User: This antibody Fv is designed against a bacterial plasmid stabilization protein. How does it sit on the target?

Target: MNYAARWQLVVDRDVHKTLQRFPKKDADRILSAIAEMATNPYSGDVSKMRGEREVWRRRVGPYRIFYEVLLPQRTVHIFRLVRRTSTTY

Starting design: VH: QVQLVQSGAEVKKPGASVKVSCKAFGYDDWDFPRHWVRQAPGQGLEWVGWINMLFNNINYAQKFQGRVTMTRDTSISTAYMELSRLRSDDTAVYYCARMESRYFSLDIWGQGTMVTVSS VL: DIQMTQSPSSVSASVGDRVTIACRASESVSKYFNWYQQRPGKAPQLLIYAISKLESGVPSRFSGSGSGTDFTLTINSLQPEDFATYYCQQTYVRPFTFGGGTKLEIK

Modelled complex:
Amino acid sequence: MNYAARWQLVVDRDVHKTLQRFPKKDADRILSAIAEMATNPYSGDVSKMRGEREVWRRRVGPYRIFYEVLLPQRTVHIFRLVRRTSTTY
Amino acid sequence: QVQLVQSGAEVKKPGASVKVSCKAFGYDDWDFPRHWVRQAPGQGLEWVGWINMLFNNINYAQKFQGRVTMTRDTSISTAYMELSRLRSDDTAVYYCARMESRYFSLDIWGQGTMVTVSS
Amino acid sequence: DIQMTQSPSSVSASVGDRVTIACRASESVSKYFNWYQQRPGKAPQLLIYAISKLESGVPSRFSGSGSGTDFTLTINSLQPEDFATYYCQQTYVRPFTFGGGTKLEIK
């Protein structure tokens, strides 16, 4: 699709390091969710964070992907990844 | 050491194509988009486009749309830029560079590849 | 496209001089603004990013300042290795345009 490549994806080094610690199956799910952002950064189970900046959170099972939508650059900057473990055993 | 190493100089005739390679050493390509920038003799720097090495998403400057193709091979940490239907004003040094993701700066550059288009 | 206008296009100076180079963006570029140094026959090298942050290994005689649309590169106490061409760049809006360059020549 023509608009599938409209958003550039940039992944922070900290997110890369965090992904390396997760099981491969989970890391692949997270990477698939990130890849979908190139088509539509607002699709999926997402919430806008409070504040003036375009900072968003996407849920993938027990994981939370934090990203910033940089409209002028047409870029999604993925800058934090956490696992919510207090409820997951 | 972190570096980008490009393929050697090329001499081409008008109408031909050229494909320049850019191989990364000393870092994980995962985090750093690869840019292409050219410089005609005696001229300034001109942004050609960029590719995200992990996701293979690409953007070209409009001036090059339809003539440039950027690809990559993650197994050898290499990006490629192919420019088709060459004309004499495509004569330039072609650089690749990586982008640091927090500040969107081109912090590591390849040595450049001279492409000469002449009859 | 955001146009980046550098001035002057060239400057002659002596070792030990203080030199300033200006770059003006046609629209605000926020902090997505960089300076590069290109020595004759070499690839460009990142000098300053995010307006004023020095890249690792860049001497403290270099400084960057400005905001929004108006930016300045300053070299204090010019050294022989500083004779080069300097380029500004914005990475705020694609295409990520460069200024036309400022050639710094020995007087």

Expert: Its heavy chain (HC) lays CDR-H2 along a target strand. HC W50 rests on target Q8 and V10, HC N52 and N57 hydrogen-bond to the target backbone, and HC F55 fills a hydrophobic patch between strand and helix. CDR-H1 meets target H16, HC F104 covers target L70 and T75, and the light chain (LC) holds target P72 and Q73 through CDR-L3.

Numbering is sequential along each chain. All structures and binding effects here are computed, not measured, and may be mistaken.

User: Should HC R102V with LC Y32T go into affinity maturation?

Expert: No, the pair is predicted to undermine binding. HC R102 in CDR-H3 only grazes target D12 and H77, as LC Y32 in CDR-L1 does target L70 and Q73. With these smaller replacements, no reliable pose emerges. Such light contacts hardly explain the loss, and the start remains the running best.

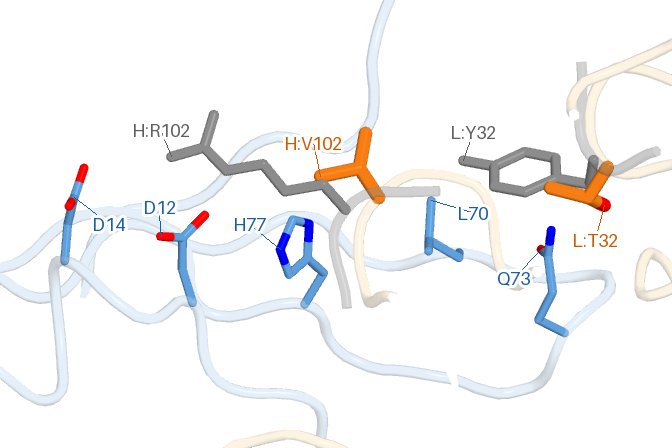
HC R102V and LC Y32T near target D12, D14, L70, Q73 and H77, with old side chains gray, new ones orange and target residues blue. In every panel, a dashed line is a polar contact in that particular model; a bond that most other predictions lack is treated as absent in the text.

User: True or false: HC N52H/N59T weakens predicted binding.

Expert: True, by a wide margin. In CDR-H2, HC N52 hydrogen-bonds to the backbone of target L9, while HC N59 merely brushes target Q8. The new design cannot be placed with confidence. A histidine ring may not reproduce that bond, though this pair cannot separate the swaps.

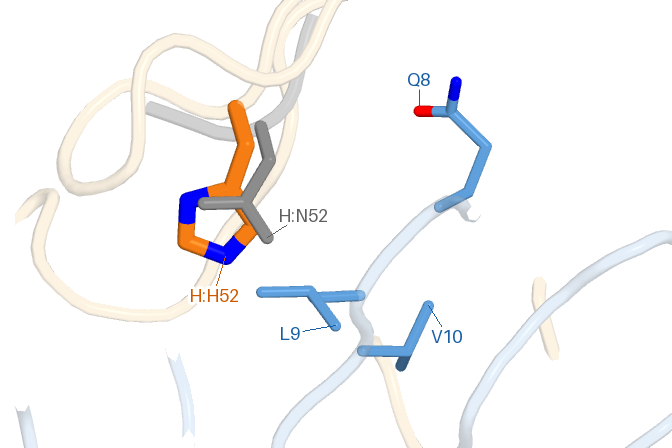
HC N52H beside target Q8, L9 and V10.

User: Is HC N52L alone a gain or a loss?

Expert: A large predicted loss, with no dependable pose. Leucine is close to asparagine in size, but its side chain cannot hydrogen-bond, so it probably leaves the backbone of target L9 without a partner.

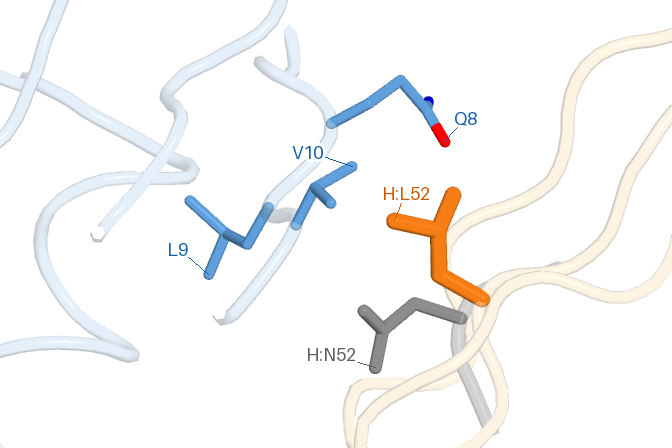
HC N52L beside target Q8, L9 and V10.

User: Is HC N52M expected to bind less or more avidly than the running best?

Expert: Much less avidly, by prediction, and its placement is uncertain. Methionine is flexible, but flexibility apparently cannot replace the amide that bonds to target L9.

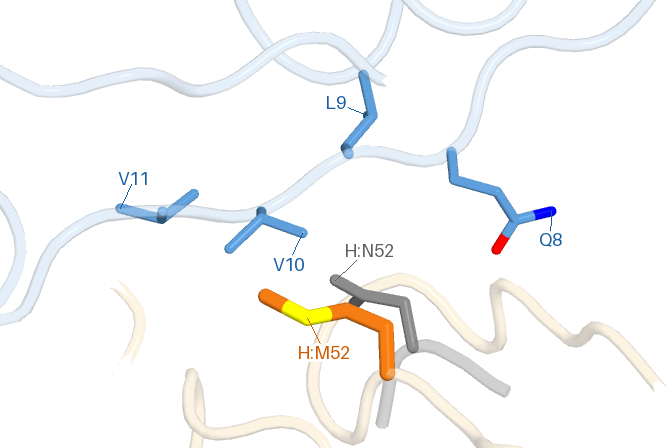
HC N52M along target Q8 to V11.

User: Would you expect LC V93R to help engage the target?

Expert: Yes, it is predicted to help greatly, and this design becomes the running best. LC V93 in CDR-L3 lies against target P72, whereas the arginine only skims it and forms no salt bridge. The contacts do not explain the gain.

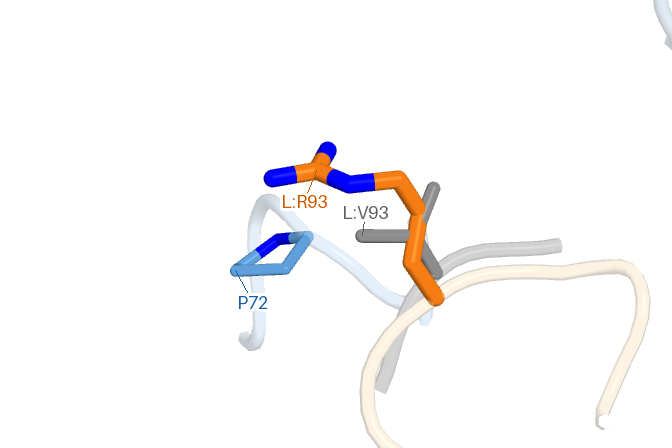
LC V93R next to target P72.

User: Should HC N52Q be carried forward on top of that?

Expert: No, modelled binding falls sharply and no convincing pose appears. Glutamine keeps the amide but holds it one carbon farther out. Together with histidine, leucine and methionine, this suggests that the bond to target L9 needs both asparagine's chemistry and its short reach.

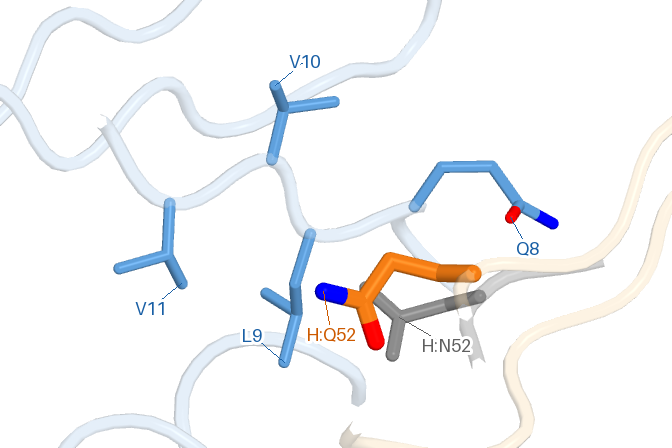
HC N52Q along target Q8 to V11.

User: True or false: HC F55I with LC Y32S makes a weaker predicted binder.

Expert: True, far weaker in the prediction, with no trustworthy pose. HC F55 spans target L9, V11, L31, I34 and A35, a patch that the smaller, branched isoleucine may fail to fill. Serine also removes the LC Y32 ring near target L70 and Q73, so either swap could contribute.

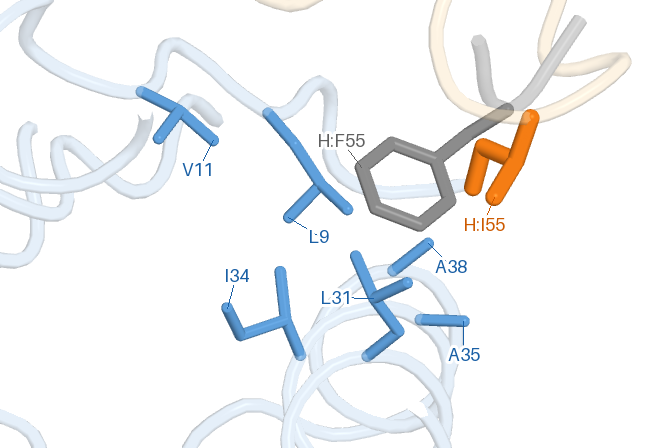
HC F55I among target L9, V11, L31, I34, A35 and A38.

User: Is HC N57Q with LC Y32W a gain or a loss?

Expert: A predicted gain, and both swaps join LC V93R in the running best. Beforehand, HC N57 bonds through its backbone to target Q8. Glutamine hydrogen-bonds to the backbone of target W7 and L9 and lies against Q8 and L9. LC W32 presses on target L70 and Q73, which tyrosine hardly reached. Extra length and a broader ring plausibly close gaps, but the credit cannot be divided.

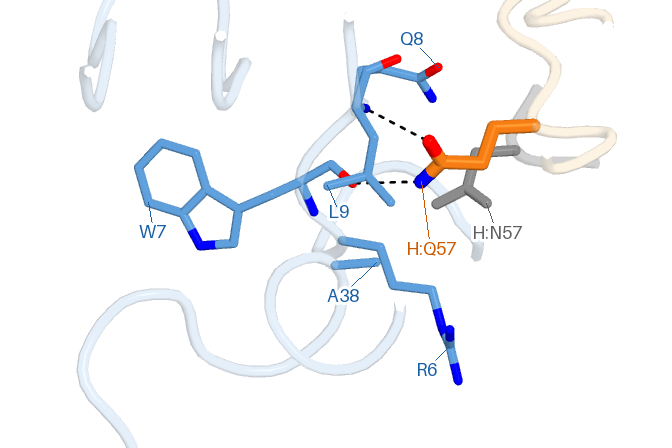
HC N57Q near target R6, W7, Q8, L9 and A38.

User: Would you expect HC S101L with LC Y92F to bind less or more avidly?

Expert: Less avidly, as computed. In CDR-H3, leucine settles against target V10, V11 and H77, which serine only brushed, but HC F32 loses target R13 and HC M99 loses target V10. LC F92 keeps tyrosine's packing with target P72 and its backbone bond to Q73. The added bulk may push neighbours away, although neither swap is tested alone.

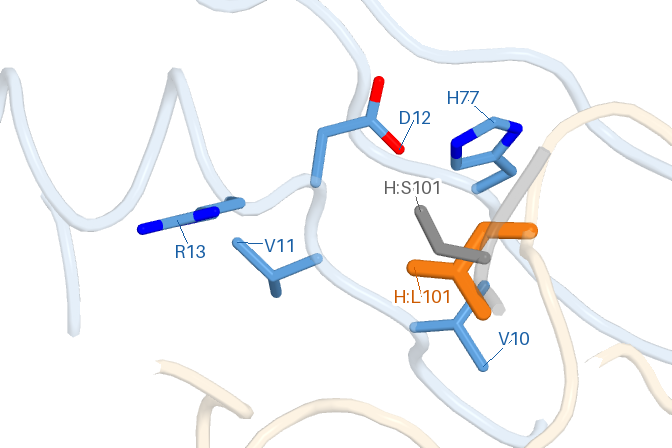
HC S101L near target V10 to R13 and H77.

User: Should HC R102H/F104M help engagement?

Expert: No, it is predicted to hinder it severely. In the running best, HC R102 forms salt bridges with target D12 and D14. Histidine, mostly uncharged, loses these and leans on target H77. HC F104 covers target L70, Q73 and T75, while methionine retains only Q73. Lost charge pairing and lost aromatic coverage may both matter.

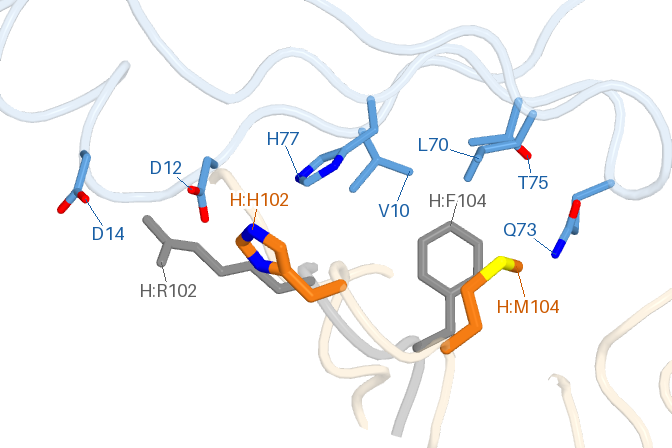
HC R102H/F104M with target D12, D14, L70, Q73, T75 and H77.

User: Does HC D31P with LC R93G belong in the maturation round?

Expert: No, predicted binding drops. Proline in CDR-H1 keeps aspartate's contact with target H16, and glycine lightly touches target P72 and Q73. HC S101 and F104 gain packing, but target Q73 loses its contact with LC W32 and its backbone bond to LC Y92. Glycine may loosen CDR-L3, though proline could share the blame.

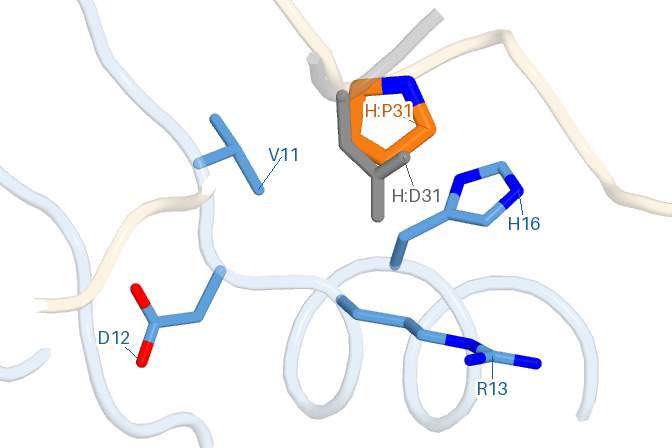
HC D31P near target V11, D12, R13 and H16.

User: True or false: HC N59S with LC R94S lowers predicted affinity.

Expert: False, computed binding barely shifts, and the running best stands. Either residue at HC 59 just grazes target Q8. Serine at LC 94 gives up arginine's hydrogen bonds to target T75 and the Q73 backbone, while HC I58 gains a backbone bond to target Q8. That may compensate, or the arginine's bonds may be worth little.

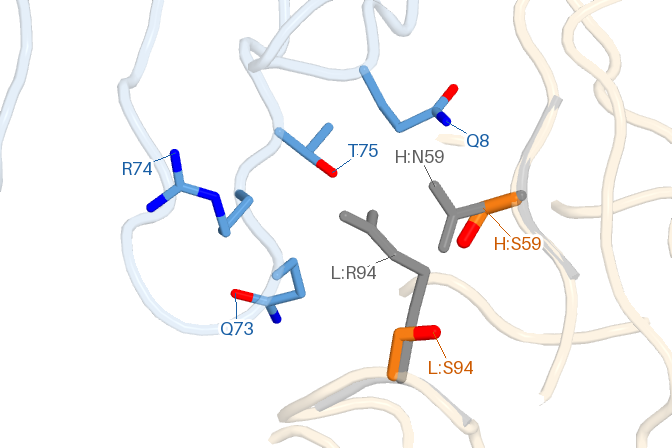
HC N59S and LC R94S with target Q8, Q73, R74 and T75.

User: Is HC D31E/F104Q a gain or a loss?

Expert: A heavy predicted loss, without a credible pose. Glutamate lengthens the acid beside target H16, and glutamine puts a polar amide where a ring covered target L70, Q73 and T75. Both designs that replace HC F104 fare badly, which points to the ring, but each carries another swap.

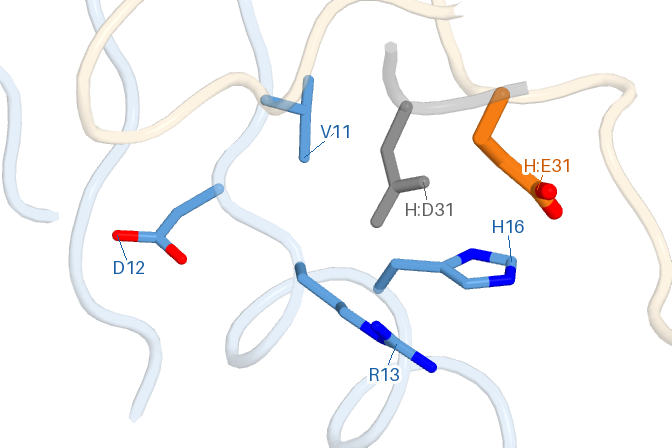
HC D31E near target V11, D12, R13 and H16.

User: Is HC D31Q/I58N predicted to bind less or more avidly than the running best?

Expert: About equally in the prediction, so neither swap is kept. Glutamine adds a hydrogen bond to the packing against target H16, and HC N58 bonds through its backbone to target Q8, which isoleucine only skimmed. Target R13 gains a salt bridge with HC E100 but also comes near the positive HC R98, so attraction and repulsion may cancel.

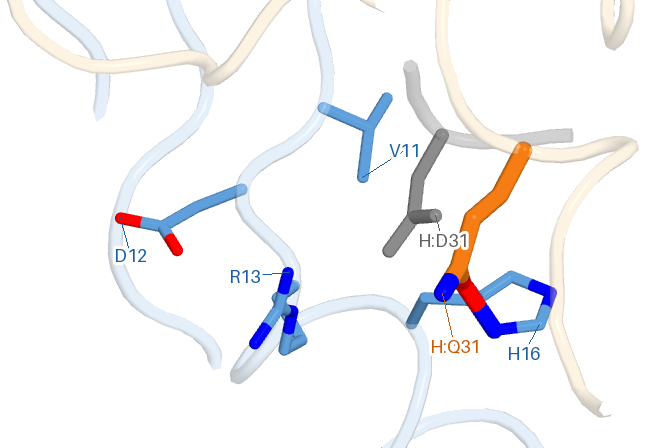
HC D31Q near target V11, D12, R13 and H16.

User: Would you expect HC S101Y with LC W32Q to help?

Expert: No, the expected binding is much poorer, and the pose is unresolved. Tyrosine may crowd the space serine occupies by target V10 to R13 and H77, consistent with the leucine design. Glutamine also removes the ring lying on target L70 and Q73, so the cause is not isolated.

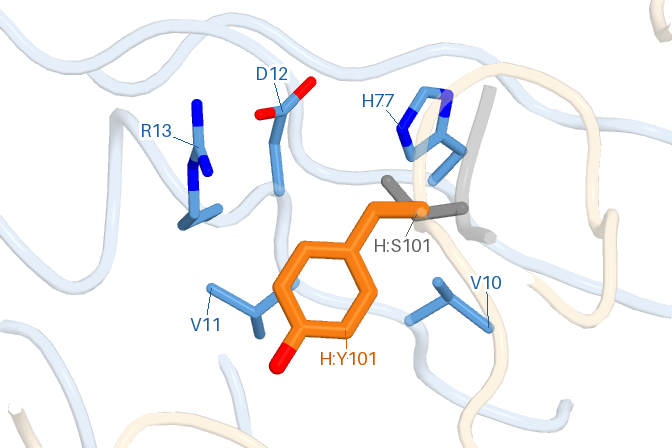
HC S101Y near target V10 to R13 and H77.

User: Should HC P33D/R102K go into the maturation round?

Expert: Yes, it boosts predicted binding and becomes the running best. Aspartate in CDR-H1 rests on target V10 as proline did, and lysine keeps the salt bridge to target D12 but not D14. HC F55, S101 and F104 gain packing with target L31, D12 and V10 respectively, while HC D31 and M99 lose theirs with target H16 and V10. The interface may settle more favorably overall, but these contacts single out neither swap.

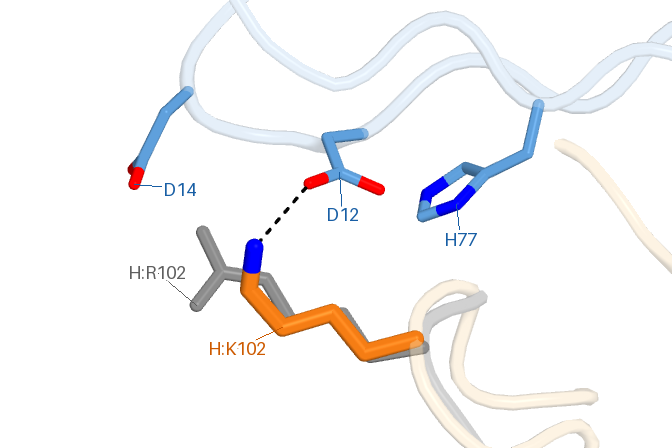
HC R102K with target D12, D14 and H77.

User: True or false: HC W30I with LC R94N weakens modelled binding.

Expert: True, it is predicted to be weaker. In CDR-H1, tryptophan's packing against target H16 gives way to a bond from isoleucine's backbone. Asparagine loses LC R94's bonds to the backbone of target Q73 and R74. HC D31 and W50 gain contacts, but HC F55 slips off target V11. Since an earlier design tolerates losing LC R94, the missing tryptophan is the likelier cause, though unproven.

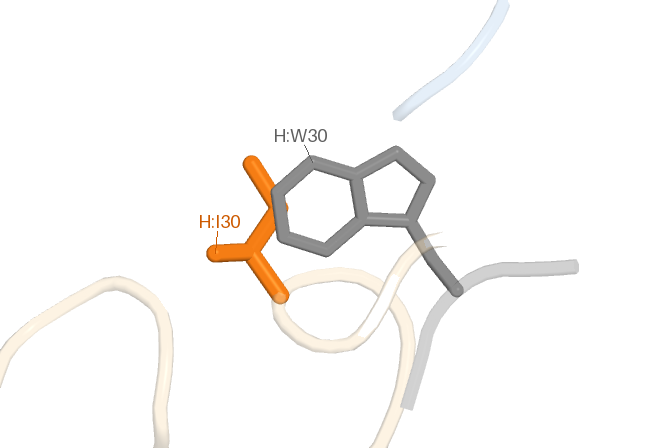
HC W30I, with the old binder laid onto the new pose and no target residue close enough to draw.

User: Which design is best overall, and what does this target want from a binder?

Expert: The best carries HC P33D/N57Q/R102K and LC Y32W/V93R. It is predicted to bind far better than the start, with a confidently modelled interface.

Final design: VH: QVQLVQSGAEVKKPGASVKVSCKAFGYDDWDFDRHWVRQAPGQGLEWVGWINMLFNQINYAQKFQGRVTMTRDTSISTAYMELSRLRSDDTAVYYCARMESKYFSLDIWGQGTMVTVSS VL: DIQMTQSPSSVSASVGDRVTIACRASESVSKWFNWYQQRPGKAPQLLIYAISKLESGVPSRFSGSGSGTDFTLTINSLQPEDFATYYCQQTYRRPFTFGGGTKLEIK

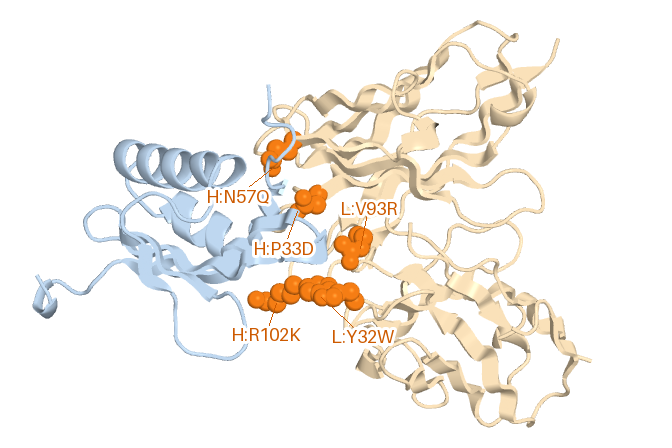
The final complex, with the target pale blue, the binder pale orange and side chains that differ from the start as orange spheres.

The predictions favor amides of suitable length along the target backbone from W7 to L9: asparagine at HC 52, the clearest requirement, and glutamine at HC 57. They favor aromatic rings around this anchor, with HC F55 in the hydrophobic patch, HC F104 and LC W32 over target L70 and Q73, and HC W30 against target H16. HC W50 also sits on the strand, though it is never varied.

They also favor a positive side chain at HC 102 facing target D12, a small one at HC 101, and arginine at LC 93, whose benefit has no evident contact behind it. They argue against replacing HC N52, adding bulk at HC 101, removing the charge at HC 102 or giving up the tested rings. Only HC 52 and LC 93 are probed by single swaps, so the other preferences are less certain.